# Fitting an antibody to an RNA polymerase alpha domain

This site posed a problem of mixed chemistry: an antibody had to cover aromatic rings, accommodate charged side chains and meet the backbone of a glycine-rich loop. The target was a Microvirga protein containing an RNA polymerase alpha subunit C-terminal domain.

Target sequence: MPNHYQERWEGPIGGLRLPFAAWKCLQDEGIKTIDQLKAKADRLEKFVGIGPRLAHIIRQELARMEAAERQTSDEA

Starting antibody Fv: VH: EVQLVESGGNLVQPGGSLRLSCEVSGFTVSSYAMSWVRQAPGQGLEWLSIIFRKGDTYYAESVKDRFTISRPDSKNTLYLQMNSLRAEDTGTYFCARIVSNDYFYMDVWGQGTTVTVSS VL: DIQMTQSPSSLSASVGDRVTITCQASQDILFLLNWYQQKPGKAPKLLIYGADTLQTGVSSKFSGSGSGTHFTLTISSLQPEDIATYYCQQDVALPWSFGGGTKVEIK

Modelled complex:
């Protein structure tokens, strides 16, 4: 695997686009799945390296993905 | 007082090896991410490698498989092992401490050590 | 890989002038942009991180702004001690990359 993420900031949790700092902090906390991330989304600032700005980015991206899921479900 | 002091820069022939040291004082080397950055004569800065607090390492493609970053716990020292050296590796090598708090930034730098690779 | 383009590559200004240096990213890097100062023969020194946050102990004559792909560093009143090369650097993705530098001189 290359030393860097793809240009669109993709990472281990498919569908999310996050900066490297965010992916690294989530990896260090053992967050590997979307369900694990959702379970901890209100406590992100407790992760080492995640302050208010990264927490906001992560929550925004999670909200974007959840909104897309609802839109797809409504069409089904 | 936080200090980083690089050493081990030398003149070497192409294909040679060299180990750079970065002696750390004022903090424990394993408590921060640490990085190497180089600067060719008259040129800009090039990030080379990082070792994170958990010990995982990453490298720029230009040095991957030739350079190894390490920090043995017993010495409070960061190392860069450089093998298969090339003329384009000539430059000043800096170690830097990285702060990780919403960002990754290099808040403290050493003064550098000079490597010359010449045939 | 993310390319960082600085302009100008060099500039010469008078003591007291307001100086602005720009940095352009080849793709969106949010606010994840740092500025470093390197005086001749010296190591780089962190000035600004996160596009606009001044490092502790750095003079308030330096300020940063921007987000996305366009960033600026401003020196409010240029002095002889500000003769240096200034570098931007993105930390959104590995490999981390620096701009080519802007050399600032006094005329």
């Amino acid at each position: 695997m290359p030393n860097h993420y793809q240009e669109r900031w993709e990472g281990p949790i498919g569908g999310l686009r996050l900066p490297f700092a965010a992916w690294k902090c989530l990896q260090d906390e053992g967050i590997k799945t979307i369900d694990q991330l959702k379970a901890k989304a209100d406590r992100l600032e407790k992760f080492v390296g995640i302050g208010p700005r990264l927490a906001h980015i992560i929550r925004q991206e999670l909200a974007r993905m959840e909104a897309a899921e609802r839109q797809t479900s409504d069409e089904a | 007082e936080v200090q980083l002091v690089e050493s081990g820069g030398n003149l070497v022939q192409p294909g040679g090896s060299l180990r750079l040291s970065c002696e750390v004082s004022g903090f424990t080397v394993s408590s921060y991410a640490m990085s190497w950055v180089r600067q060719a004569p008259g040129q800009g800065l090039e990030w080379l490698s990082i070792i994170f607090r958990k010990g995982d390492t990453y490298y720029a493609e230009s040095v991957k498989d030739r350079f190894t970053i390490s920090r043995p716990d017993s010495k409070n020292t960061l190392y860069l092992q450089m093998n298969s050296l090339r003329a384009e590796d000539t430059g000043t090598y800096f170690c830097a401490r990285i702060v990780s708090n919403d960002y990754f930034y290099m808040d403290v730098w050493g003064q550098g050590t000079t490597v010359t690779v010449s045939s | 890989d993310i390319q960082m383009t600085q302009s100008p590559s060099s500039l010469s200004a008078s003591v007291g002038d307001r100086v602005t240096i720009t940095c352009q990213a080849s793709q969106d890097i949010l606010f994840l942009l740092n500025w470093y100062q390197q005086k001749p023969g010296k190591a780089p020194k962190l000035l600004i991180y996160g596009a606009d946050t001044l490092q502790t102990g750095v003079s308030s004559k330096f300020s940063g702004s921007g987000s996305g792909t366009h960033f600026t560093l401003t020196i409010s009143s240029l002095q002889p001690e500000d003769i240096a090369t200034y570098y931007c650097q993105q930390d959104v993705a590995l490999p981390w990359s620096f701009g080519g530098g802007t050399k600032v001189e006094i005329k």

All structures and binding effects described here were computed, not measured. Numbering runs sequentially along each chain. Antibody residues are marked heavy or light, and all others belong to the target. Each step was compared with the reference, the best design so far.

## Step 1

Light Q27K, A93F and L94K replaced residues that respectively grazed target W9, grazed F20 and packed against F20. The predicted hold loosened. Light K27 and F93 reached target R8, the latter also W9, but light K94 found no steady partner and heavy F104 lost its packing. The new contacts apparently could not offset those losses around target F20.

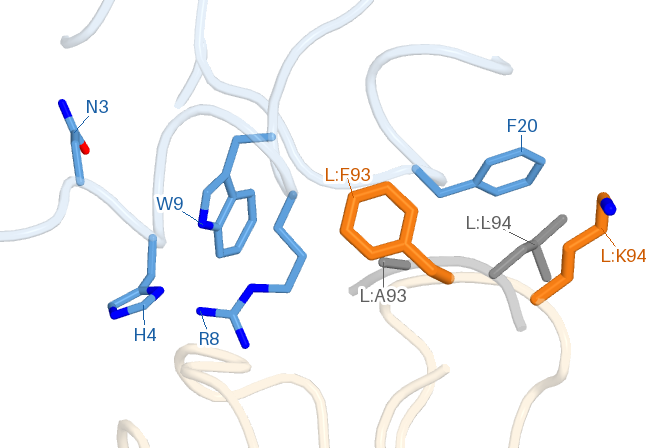
Light A93F and L94K near target R8, W9 and F20, with old side chains gray, new ones orange and target residues blue. The close-ups each come from a single predicted structure, whose polar contacts are dashed; only those that persist from model to model count as bonds in the text.

## Step 2

Heavy D102W replaced an aspartate that hydrogen-bonded to the backbone of target G49, G51, R53 and L54. Heavy F104V shrank a ring lying against target F20, A21 and K24, and light D28F altered a residue skimming W9. Modeled together, they appeared to impair binding severely. No reliable pose emerged, but tryptophan plausibly could not fit where a small carboxylate had accepted backbone hydrogen bonds.

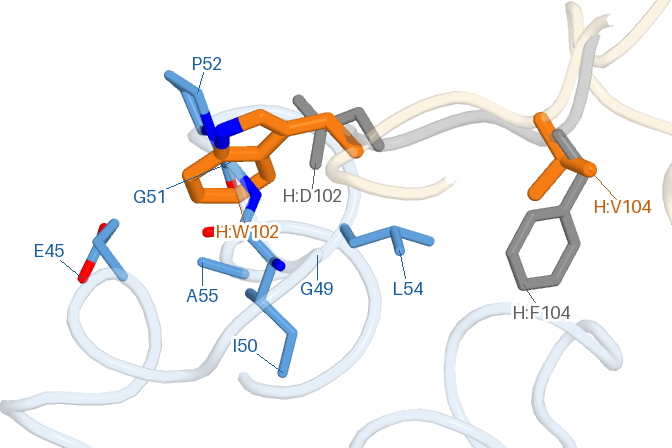
Heavy D102W and F104V, overlaid on the earlier pose, near target G49 through P52, L54 and A55.

## Step 3

Heavy S100T and light D28I changed residues brushing target G49 and W9, while light G50E replaced a glycine whose backbone bonded to target R53. The variant likely ranked below the reference. Light E50 formed a salt bridge with that arginine, but the pose shifted, heavy Y103 lost the arginine and light L30 left target W9. The charge pair may have displaced more useful contacts.

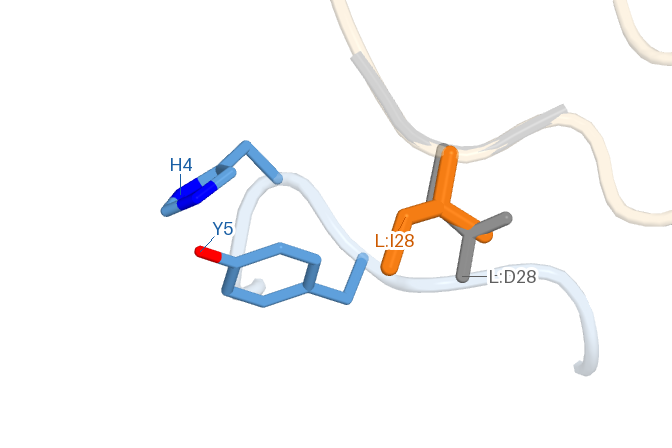
Light D28I near target H4 and Y5, with the old binder overlaid on the new pose.

## Step 4

Heavy N101Y enlarged a residue barely reaching target G49 and G51. Light T53N changed one without steady contacts, and light V92H replaced a valine against target W9 and P19, its backbone bonded to F20. This combination tended to improve predicted binding and became the reference. Heavy Y101 covered target G49, I50 and G51, light H92 kept the valine's contacts, and light L30 gained P19. Glycines leave backbone exposed for a flat ring to rest on, which may have helped, although no swap was tested alone.

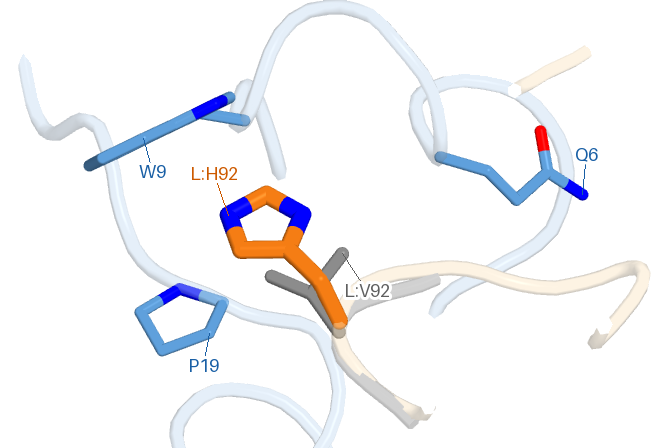
Light V92H beside target Q6, W9 and P19.

## Step 5

Heavy R53P removed an arginine grazing target V48, while heavy Y101E and D102S changed the pair holding the glycine-rich loop. The modeled grip weakened. Heavy P53 had no steady partner, E101 only brushed target G49, and heavy S102 lost the bonds to target R53 and L54. A single hydroxyl probably could not replace a carboxylate at the start of that helix.

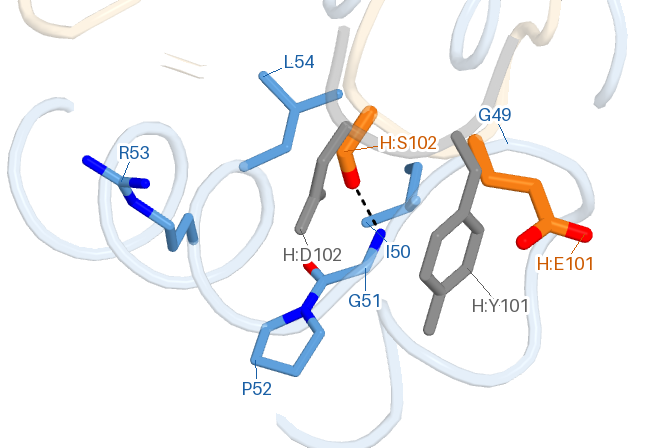
Heavy D102S and Y101E beside target G49 through L54.

## Step 6

Heavy R53I, heavy Y103L and light L94D replaced residues that respectively grazed target V48, hydrogen-bonded to target R53 and rested on F20. In the model, binding appeared unaffected. Heavy L103 still packed against the arginine, suggesting that the hydrogen bond was dispensable. Light D94 stayed on target F20, where heavy Y58 and light W96 joined it, perhaps compensating.

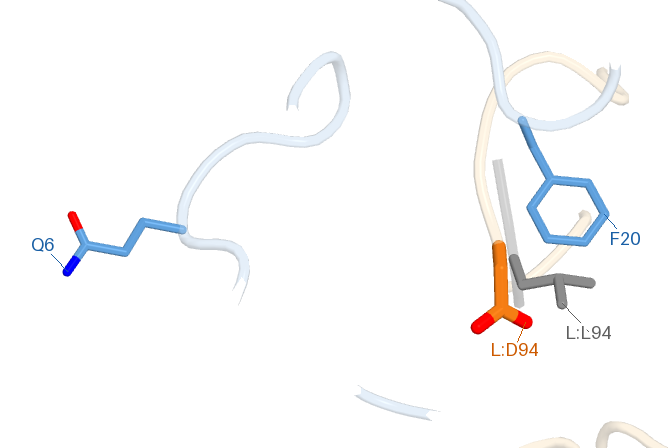
Light L94D near target Q6 and F20.

## Step 7

Heavy F52Y added a hydroxyl to a ring against target F20 and K24. Heavy S100R and light A93V enlarged residues skimming target G49 and F20. The design was predicted to fall below the reference. Heavy Y52 left target F20 and hydrogen-bonded to K24 and D28, while heavy R53 and R100 both paired with target D28. Heavy K54 lost its bond there and heavy Y101 lost target I50, so the new polar contacts may have come at the expense of existing ones.

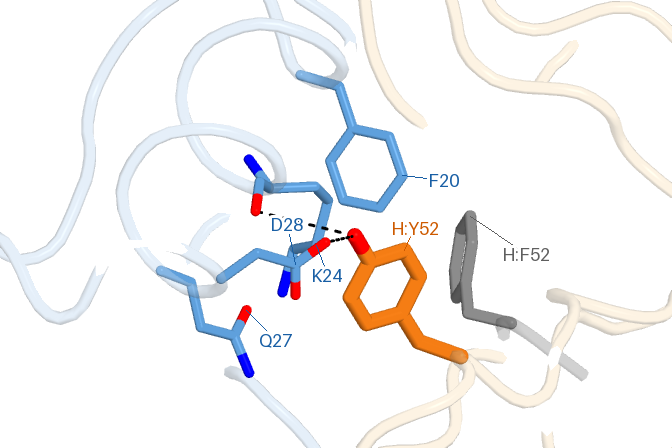
Heavy F52Y among target F20, K24, Q27 and D28.

## Step 8

Heavy K54L removed a lysine bonded to the backbone of target D28. Heavy S100R again replaced the serine near target G49, and light P95A changed a residue without steady contacts. These swaps tended to leave computed binding alone. Heavy L54 still touched target D28. Heavy R100 formed a salt bridge with that aspartate but approached target K24, so attraction and repulsion may have canceled.

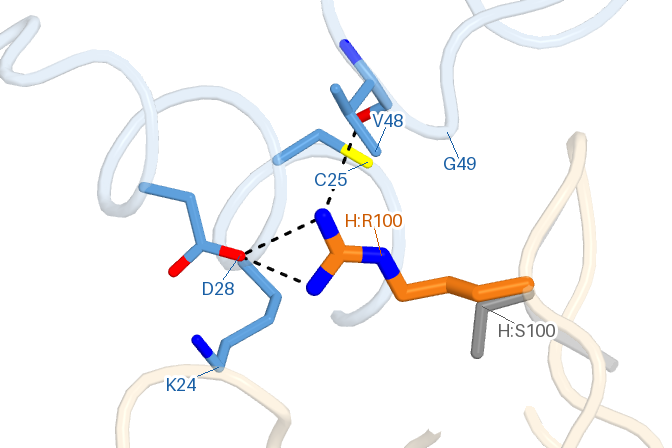
Heavy S100R near target K24, C25, D28, V48 and G49.

## Step 9

Heavy D56E lengthened the partner of target K24, heavy Y101A removed the ring over the glycine-rich loop, and light D28N neutralized a residue against target W9. The predicted hold loosened sharply. The salt bridge survived, but heavy A101 and light N28 only grazed target G49 and W9. Lost packing probably contributed, though the contacts did not explain so large a drop.

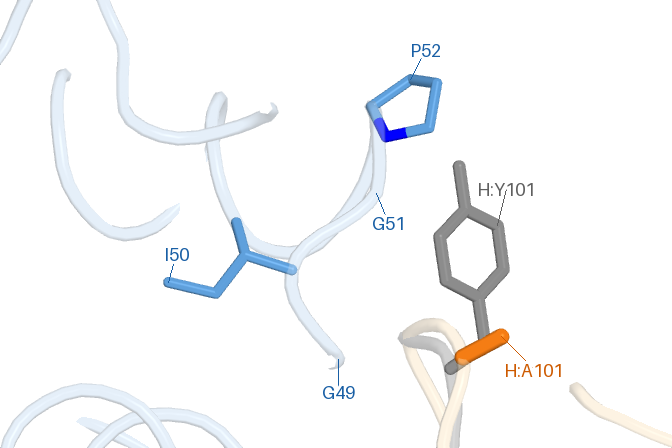
Heavy Y101A beside target G49, I50, G51 and P52.

## Step 10

Heavy F52L, heavy Y101N and light H92Y changed residues resting respectively on target F20 and K24, the glycine-rich loop, and W9 and P19. Modeled binding appeared unaltered. In a shifted pose, heavy L52 kept both partners, heavy N101 barely reached the loop, and light Y92 lost target W9 but retained its backbone bond to F20. Heavy Y58 gained target F20, possibly compensating, and the ring at heavy 101 seemed not to be essential.

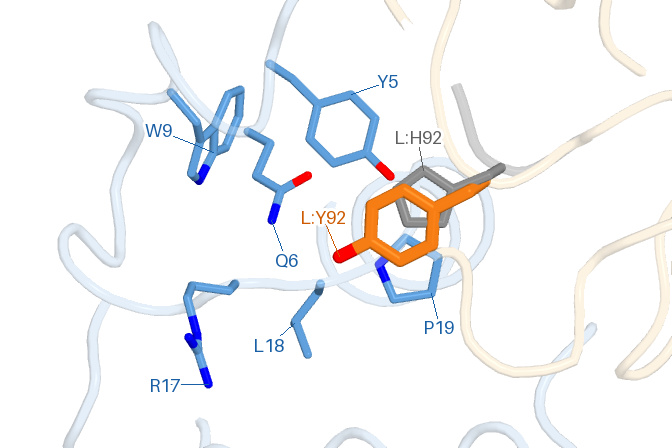
Light H92Y near target Y5, W9, L18 and P19.

## Step 11

Heavy S100A and Y101V changed residues that grazed and covered the glycine-rich loop, and heavy F104W enlarged the ring on target F20, A21 and K24. The variant likely ranked alongside the reference. Heavy W104 retained all three partners, while heavy A100 and V101 only brushed target G49. The broader ring may have offset the lost coverage.

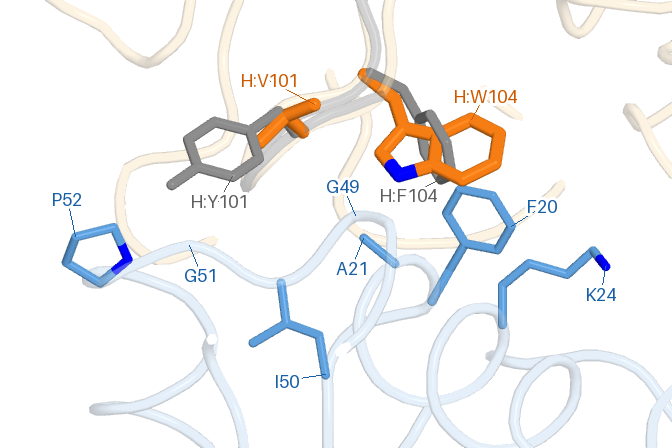
Heavy F104W and Y101V near target F20, A21, K24 and G49 through P52.

## Step 12

Heavy Y103P and F104A removed the rings against target R53 and F20, while light L30F enlarged a leucine on target W9 and P19. This set tended to worsen predicted binding greatly, leaving no dependable pose. Losing adjacent rings and constraining the backbone with proline may have undone the third heavy-chain binding loop.

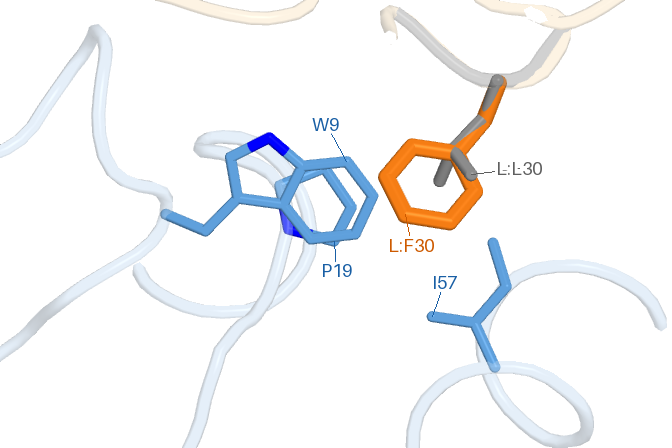
Light L30F, overlaid on the earlier pose, near target W9, P19 and I57.

## Step 13

Heavy F52T shrank the ring on target F20 and K24, heavy R53P removed the arginine skimming V48, and light W96F changed a residue without steady contacts. The computed hold tightened, making this the reference. Heavy T52 kept target K24 and heavy P53 had no steady partner, while light F96 and heavy I50 now met target F20. Smaller side chains may have let the antibody close around that ring, though the credit could not be divided.

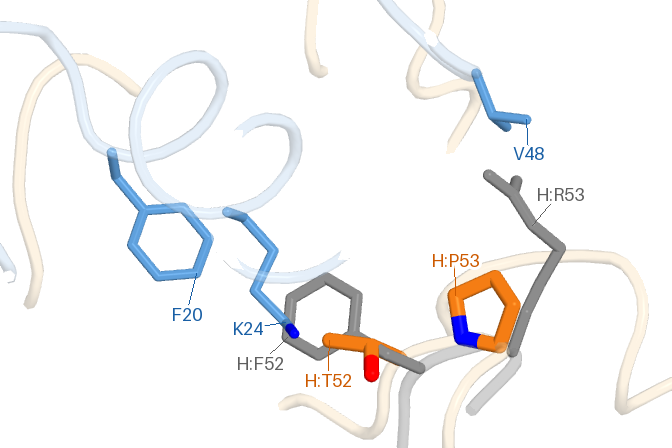
Heavy F52T and R53P near target F20, K24 and V48.

## Step 14

Heavy Y101S removed the ring on the glycine-rich loop, light L32I reshaped a contact with target P19, and light L94V shortened one with Y5 and F20. In the model, they appeared to impair binding. Light I32 kept its partner, but heavy S101 barely reached the loop, light V94 lost target Y5, and heavy I50 left F20. Thinner packing was the likely cause.

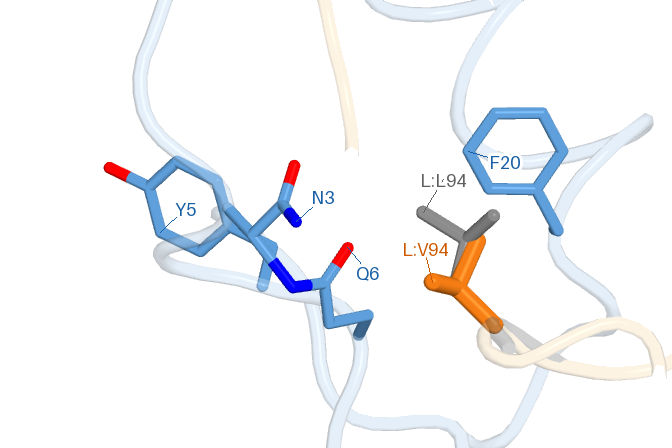
Light L94V near target N3, Y5, Q6 and F20.

## Step 15

Heavy Y101F removed the hydroxyl from the ring over the glycine-rich loop. Heavy F104H and light D91V changed residues that packed against and grazed target F20. The variant was expected to rank level with the reference. Heavy F101 kept the loop contacts, suggesting that the hydroxyl mattered little. Heavy H104 and light V91 had no steady partners, but light A93 and L94 made new contacts with target Y5, perhaps compensating.

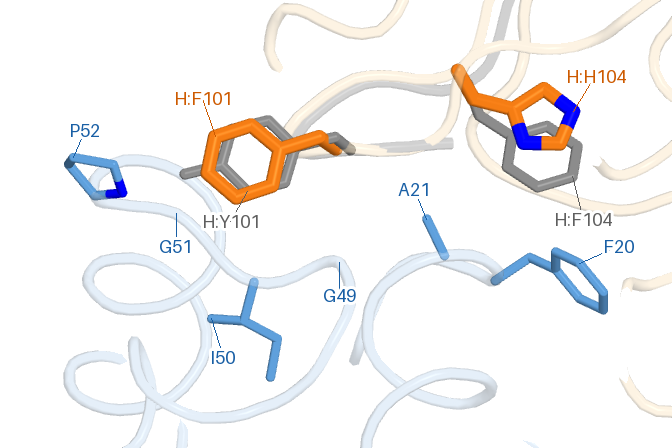
Heavy Y101F and F104H near target F20, A21 and G49 through P52.

## What the target wants

The best design came from step 13. It carried heavy F52T, R53P and N101Y with light T53N, V92H and W96F, and was predicted to bind better than the start, with a confidently modeled interface.

Final sequence: VH: EVQLVESGGNLVQPGGSLRLSCEVSGFTVSSYAMSWVRQAPGQGLEWLSIITPKGDTYYAESVKDRFTISRPDSKNTLYLQMNSLRAEDTGTYFCARIVSYDYFYMDVWGQGTTVTVSS VL: DIQMTQSPSSLSASVGDRVTITCQASQDILFLLNWYQQKPGKAPKLLIYGADNLQTGVSSKFSGSGSGTHFTLTISSLQPEDIATYYCQQDHALPFSFGGGTKVEIK

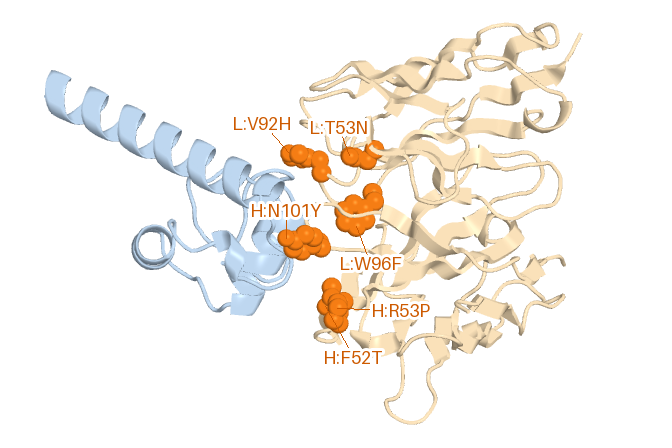
The final complex, with the target pale blue, the binder pale orange and side chains differing from the start as orange spheres.

The predictions favored surrounding target F20 with nonpolar side chains, here heavy I50, Y58 and F104 and light L94 and F96. They favored aspartate at heavy 102 to meet the backbone from target G49 to L54, preferably beside a flat ring at heavy 101. Target R53 suited packing from heavy 103 and light F31, K24 paired with an acid at heavy 56, and W9 and P19 suited light L30, L32 and H92.

The changes to avoid, always judged in combination, were replacing heavy D102 or light D28, shrinking heavy 104 to valine or alanine, and enlarging light A93. Extra salt bridges alone were no guide to better predicted binding.